Q: How does a nanobody grip a site made of strands and a trailing loop, where greasy side chains lie among charged ones? It has to cover the nonpolar surface without stranding polar groups away from water. The target is a DeoR-like transcriptional repressor C-terminal sensor domain-containing protein.

Target sequence: MGPVADQAIAALHFDLLFLGVHGISVEAGLSTPNLAEAETNRRLVQSARRVVVVADHTKWGTVGLSSFASLGQVDTLVTDSGLPQEARAEVSEHLRRLVVAGEPAEL

Starting nanobody: EVQLVESGGGVVQPGGSLRLSCVASRISFGLSVMAWYRQTPGNQRDWLATIVSPTLLWYADSVKGRFTVSRDNAKNTVYLQMNSLRPEDTALYYCRDLLEDYWGQGTLVTVSS

In silico complex, binder last:
């Protein structure tokens, strides 16, 4: 409880988990530099019906010490417009849904 | 269905502050990912900030340190506190529900001497 509460930026609801991550990549999935956090996040992902990962573009391609979930376990990734178009194309091949917060909306 | 109404815009001098509000109607607000954007004429909407919870939020580099996003789930409201305003912050400001992809109508902020 204590170390996870100090380091975790997750909000869990019975049907929806919001999860911030240290790193996200195709090969490593979701990762963190903290082993205790990884174990806790693994359990949270297992118990949630939908997982929404929120991470700025700097987390793409970053790999922490321990992976705790694959991209296939993620319902939605919410990120920002700093994510390059090439990376967006790559991530979209491996996620159900990508939401780019900085994308222009139709007027 | 989600309805979003922004308010709090107005005219302010450079260096001033404004607090914008966005009230969400008829939704489970606690299960939303809310964001603020702004738009100047002839340009695309620029993302400013996103909030899920008081500990899960982030900002565009251009406003980091000057703008603060917060939310009050009891009031179904998200706020944008804007400090140290500059003329280039003049824009129409929108809130958006990112998961449902719903937008408000916008509130105008003018920073002028």
């Amino acid at each position: 409880m204590g170390p996870v509460a100090d380091q975790a930026i997750a909000a869990l609801h019975f049907d929806l988990l919001f999860l911030g991550v240290h790193g996200i990549s195709v090969e490593a999935g979701l990762s963190t530099p903290n082993l205790a956090e990884a174990e806790t996040n693994r359990r949270l992902v297992q118990s949630a019906r939908r997982v929404v990962v929120v991470a700025d573009h700097t987390k793409w391609g970053t790999v922490g010490l321990s992976s705790f979930a694959s991209l296939g376990q993620v319902d939605t990734l919410v990120t920002d417009s700093g994510l390059p178009q090439e990376a967006r194309a790559e991530v979209s091949e491996h996620l159900r849904r990508l939401v780019v917060a900085g994308e222009p909306a139709e007027l | 269905e989600v309805q979003l109404v922004e308010s709090g815009g107005g005219v302010v001098q450079p260096g001033g502050s404004l607090r914008l509000s966005c009230v969400a109607s008829r939704i489970s607000f606690g299960l939303s990912v809310m964001a603020w954007y702004r738009q100047t004429p002839g340009n695309q909407r620029d993302w400013l900030a996103t909030i899920v919870s008081p500990t899960l939020l982030w900002y565009a580099d251009s406003v980091k340190g000057r703008f603060t996003v917060s939310r009050d789930n009891a009031k179904n409201t998200v706020y944008l506190q804007m400090n140290s305003l500059r003329p280039e912050d003049t824009a129409l400001y929108y809130c958006r529900d990112l998961l449902e992809d719903y937008w408000g109508q916008g509130t105008l902020v003018t920073v002028s001497s």

A: The structures and the changes in binding discussed here all come from computation, and none is confirmed by measurement. Numbering runs sequentially along each chain, with no antibody scheme. Each round mutates the template, meaning the best design so far.

Q: What does L31->Y/L99->W do, in the binder's CDR1 and CDR3?

A: Predicted affinity falls. In the template, L31 rests against target H13 and L16, while L99 touches target F18 and forms a backbone hydrogen bond to target R97. The variant cannot be placed reliably, so crowding by the larger rings is only a guess.

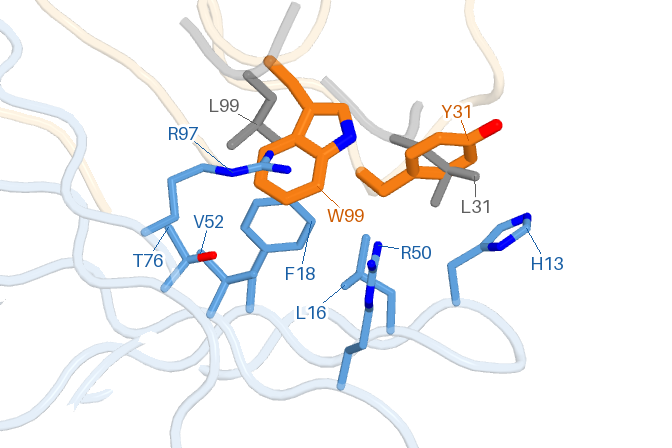
L31->Y/L99->W near target H13, L16, F18 and R97, with old side chains gray, new ones orange and target residues blue. Throughout, dashed lines are the polar contacts of just the one model drawn; the text counts only contacts that most of the models share.

Q: And L56->R/L99->N?

A: The pair is predicted to be harmful. Polar side chains replace the leucines that cover target V54 and F18, respectively. That may cost nonpolar packing, but there is no trustworthy model of the new complex.

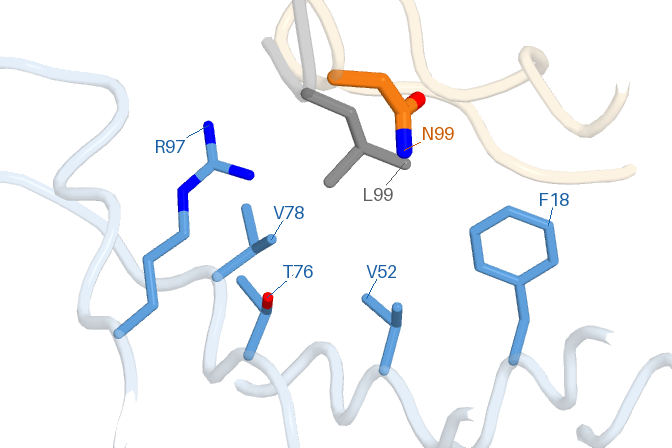
L99->N laid onto the earlier design's pose, near target F18, V52 and R97.

Q: What about R96->S/L99->G, both in CDR3?

A: It ranks lower, with no clear binding geometry. Binder R96 only grazes target A101 and E103, whereas glycine at 99 removes a side chain lying on target F18. That makes the leucine the likelier loss, though the mutations are not separated.

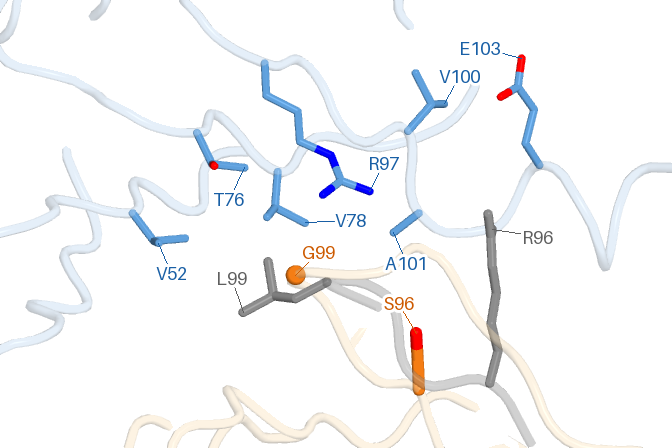
R96->S/L99->G near target R97, A101 and E103.

Q: How does T50->M/V52->L/T55->L fare in CDR2?

A: It is predicted to be roughly neutral, so the template stays. M50 makes fuller contact with target A101, L52 keeps target F18 and V54, and position 55 loses a faint touch on target I9. Elsewhere, binder Q44 leaves target P104 and binder L56 leaves target V54, so gains and losses may cancel.

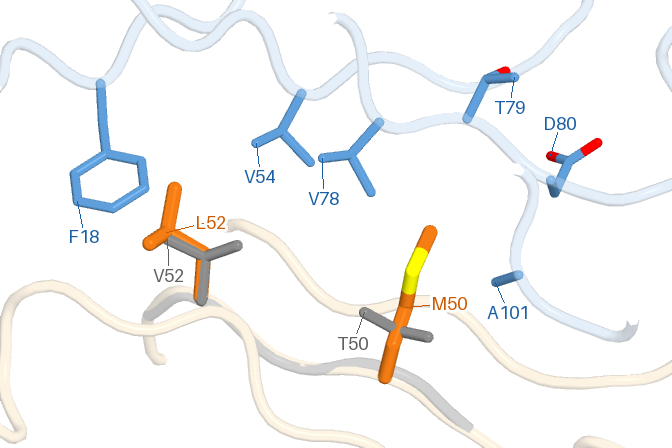
T50->M/V52->L near target F18, V54 and A101, with the old binder laid onto the new pose.

Q: What happens with L56->H alone?

A: Computed binding goes up, and this becomes the template. Histidine sits against target V54 as leucine does. Binder V33 gains target V78, binder Y37 gains target A105, and binder R45 forms a backbone-to-backbone hydrogen bond with that same alanine, while binder L31 loses target H13. The benefit may come from how the whole nanobody settles.

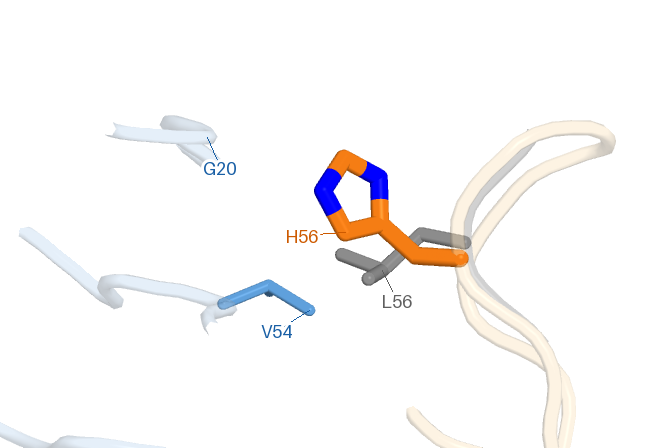
L56->H beside target G20 and V54, with the old binder laid onto the new pose.

Q: What about L31->I/S32->I/V52->Q?

A: Predicted affinity falls sharply. In the template all three meet target F18, S32 only lightly, and binder V52 also covers target V54. A polar amide plausibly suits that greasy patch poorly, but the variant's placement is uncertain and either isoleucine could contribute.

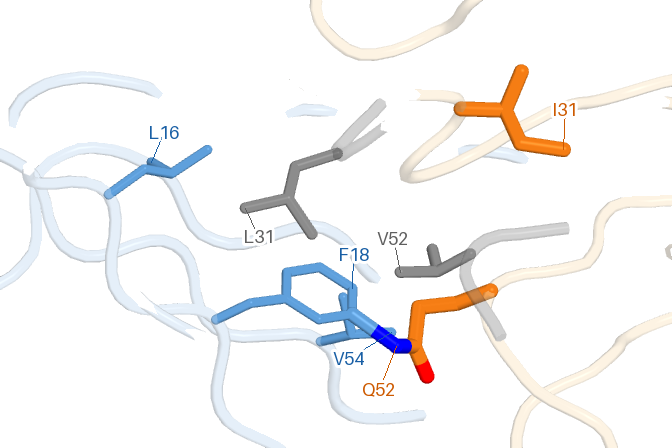
L31->I/V52->Q near target L16, F18 and V54.

Q: And F29->S/R96->I/L99->V?

A: It is predicted to be deleterious. S29 newly brushes target D15 and L16, and I96 drops a faint contact with target A105. V99 keeps the backbone bond to target R97 but no longer reaches target F18. The binder shifts, its L31 and V33 also leave F18, and its R45 loses the backbone bond. New contacts from binder Y37 to target E103 and P104 apparently do not compensate.

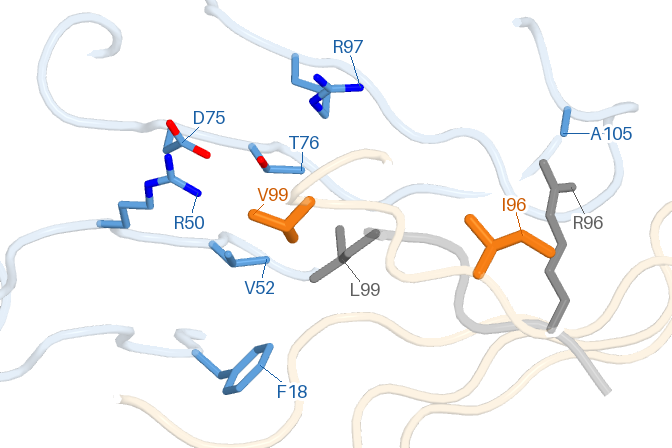
R96->I/L99->V near target F18, R97 and A105.

Q: What does T50->L do by itself?

A: Computed binding goes down steeply, and no dependable complex emerges. Binder T50 lies against target A101. Leucine's larger, forked side chain may fit badly where flexible methionine seems tolerated, although that methionine comes with other mutations.

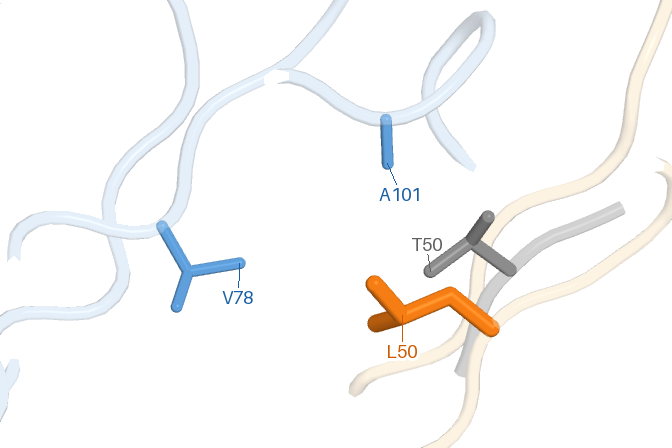
T50->L beside target V78 and A101.

Q: How about H56->F?

A: It ranks lower. Phenylalanine keeps target V54 and adds target L19 and G20, and binder W58 gains target T79. However, the nanobody moves, and its R45 loses the backbone bond to target A105. Extra local packing seems to come at the expense of the fit elsewhere.

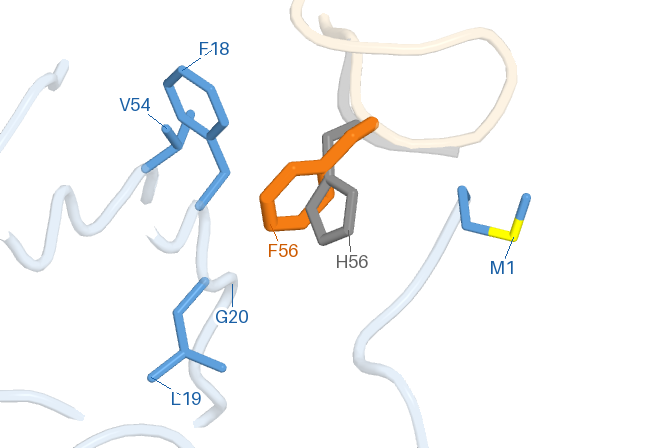
H56->F near target L19, G20 and V54, with the old binder laid onto the new pose.

Q: And V33->F in CDR1?

A: It is predicted to be very harmful. The valine nestles against target F18 and V78. A phenyl ring is probably too large for that space, though the variant gives no reliable structure to check.

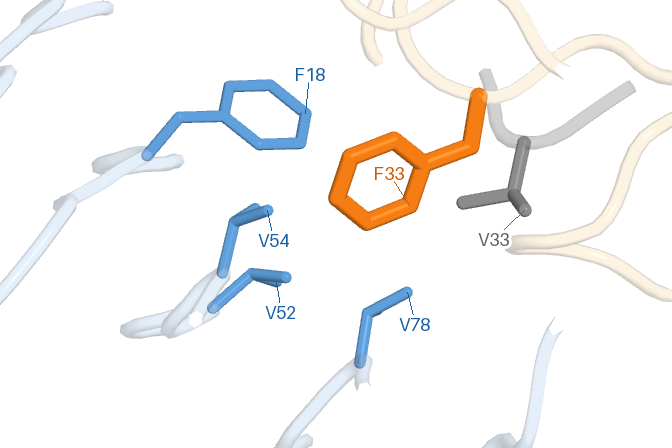
V33->F among target F18, V52, V54 and V78.

Q: What comes of V52->I/H56->S/W58->H?

A: Predicted affinity falls a long way. All three template residues touch target V54, with binder V52 also on target F18 and W58 spanning target V78 and D80. Shrinking two rings could uncover this surface, but the new arrangement is unresolved and no single mutation can be blamed.

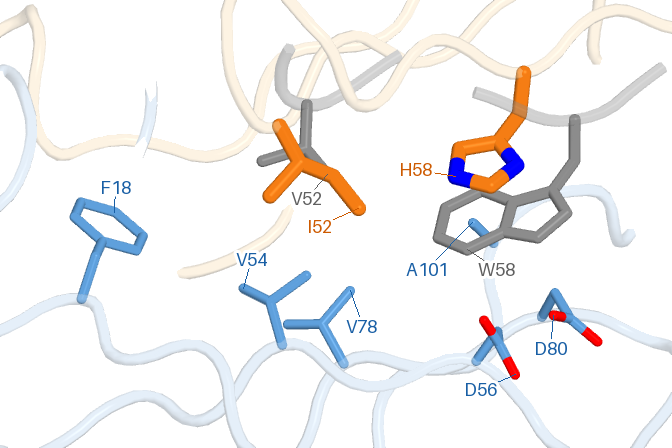
V52->I/W58->H near target F18, V54, V78 and D80.

Q: What about P54->F/L57->I, also in CDR2?

A: The pair is predicted to be beneficial and joins the template. Neither position holds a lasting contact with the target before or after. Binder W58 gains target T79, perhaps through an adjustment of the loop, but the contacts do not really explain the result.

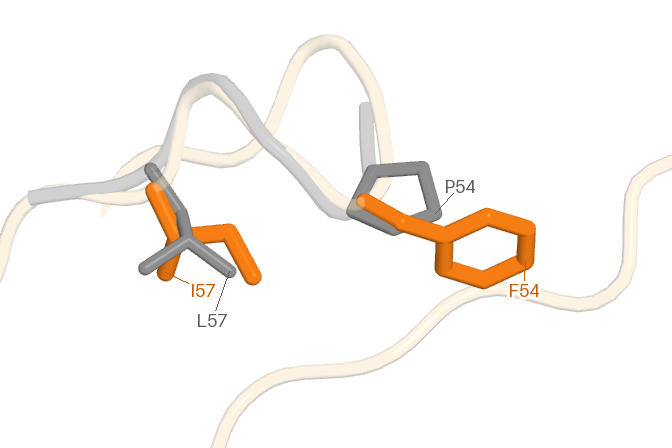
P54->F/L57->I, with no target residue close enough to be drawn.

Q: How does L99->V/E100->Q turn out?

A: It ranks far lower. V99 retains target V52 and the backbone bond to target R97, but loses target F18. Neutral Q100 gives up glutamate's salt bridge with target R50 and merely skims R50 and R97. The binder shifts, its T50 leaving target A101 and its W58 leaving target T79. Both the shorter reach and the missing charge may matter.

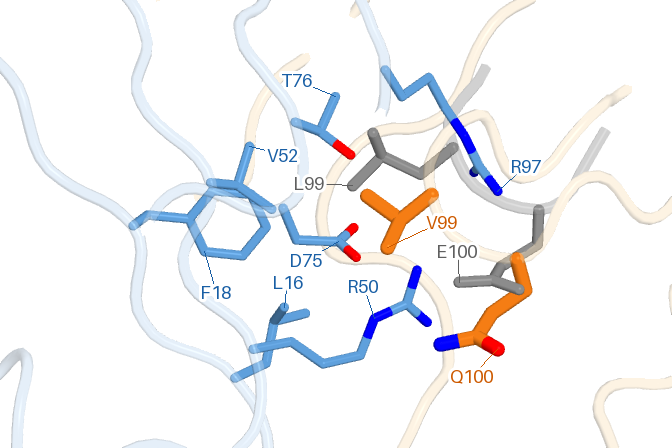
L99->V/E100->Q near target F18, R50, V52 and R97.

Q: And L31->Y/L98->Y?

A: Computed binding goes down. Y31 stays on target F18, and Y98 keeps the backbone bond to target R97 while adding target V99. Binder W47 gains target A101, and binder W58 loses target T79. These contacts offer no clear reason for the decline.

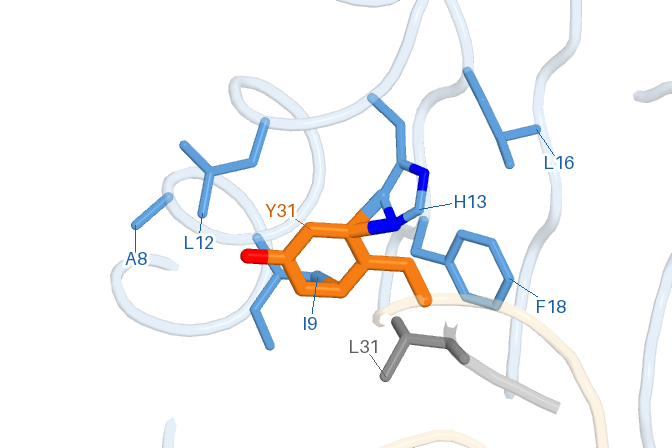
L31->Y near target H13, L16 and F18.

Q: What does S28->D/L98->R/D101->E do?

A: Predicted affinity rises, and all three enter the template. E101 forms a salt bridge with target R97, where aspartate has no stable contact, plausibly because glutamate reaches one carbon farther. R98 keeps the backbone bond to target R97 and adds target V99, and binder W47 gains target A101. Position 28 remains off the interface. The salt bridge is an attractive explanation, but no variant isolates it.

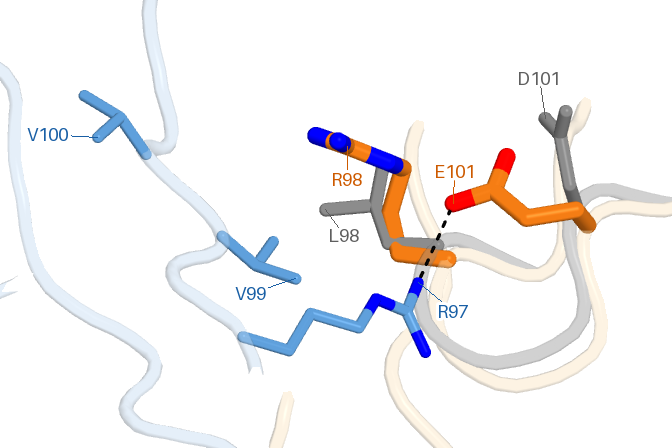
L98->R/D101->E beside target R97, V99 and V100.

Q: What about L31->Y/W58->N/R98->W?

A: It is predicted to be strongly deleterious, and the binder finds no convincing position. In the template, L31 covers target F18, W58 lies across target V78, D80 and A101, and R98 meets target R97 and V99. Losing the broad ring at 58 may be costly, although every variant containing Y31 also ranks lower.

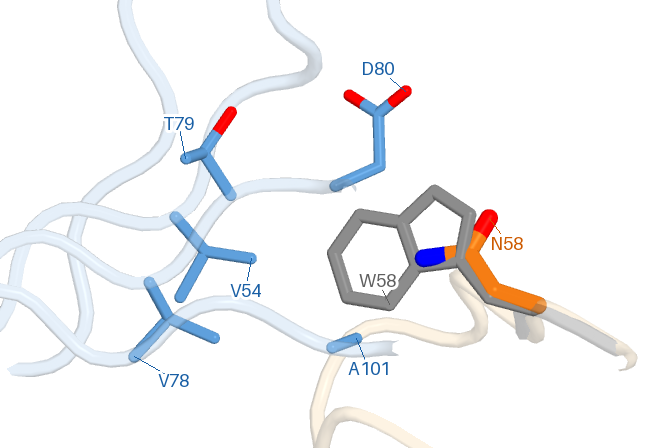
W58->N laid onto the earlier design's pose, near target V78, D80 and A101.

Q: And T50->F?

A: Computed binding drops greatly. Phenylalanine keeps threonine's contact with target A101 and adds target V78 and V99, so the contacts alone do not explain the drop. Taken with the leucine result, it suggests that rigid or forked bulk fits poorly here.

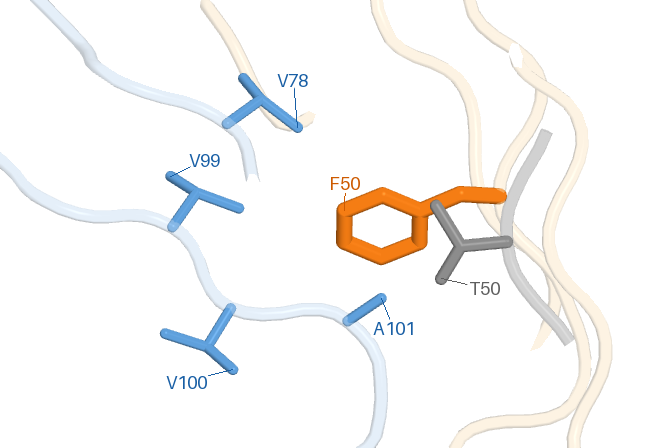
T50->F near target V78, V99 and A101.

Q: Which design ranks highest overall?

A: The template carrying S28->D/P54->F/L56->H/L57->I/L98->R/D101->E. It ranks far above the start, and its interface is predicted with moderate confidence.

Its sequence: EVQLVESGGGVVQPGGSLRLSCVASRIDFGLSVMAWYRQTPGNQRDWLATIVSFTHIWYADSVKGRFTVSRDNAKNTVYLQMNSLRPEDTALYYCRDRLEEYWGQGTLVTVSS

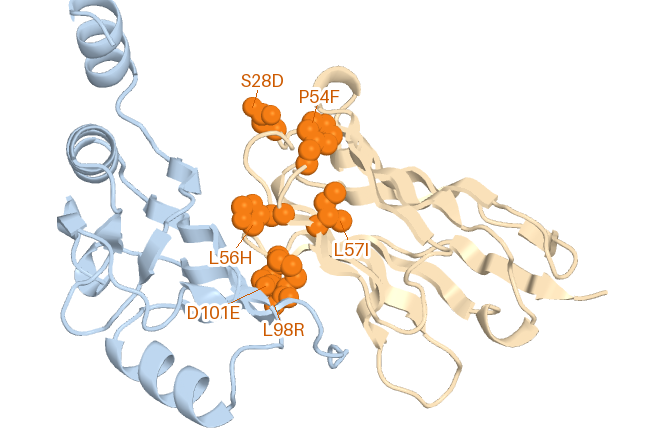
The whole final complex, with the target pale blue, the binder pale orange and side chains that differ from the start as orange spheres.

Q: What does this target want from a binder?

A: The predictions favor modestly sized aliphatic side chains around target F18, supplied by binder L31, V33, V52 and L99. Next to them, they favor histidine at 56 on target V54, a broad tryptophan at 58 over target V78, D80 and A101, and a small threonine at 50.

In CDR3, the favored design bonds to target R97 through the backbone at 98 and 99, and pairs E100 and E101 with target R50 and R97, respectively. Framework residues Y37, Q44, R45, W47 and W103 hold the target's trailing loop, with a backbone bond from R45 to target A105.

The predictions argue against phenylalanine at binder positions 33, 50 and 56, and leucine at 50. Less directly, since those mutations come in groups, they argue against replacing L31 or L99, shrinking W58 or neutralizing E100. A larger side chain that touches more of this target can still lower predicted affinity.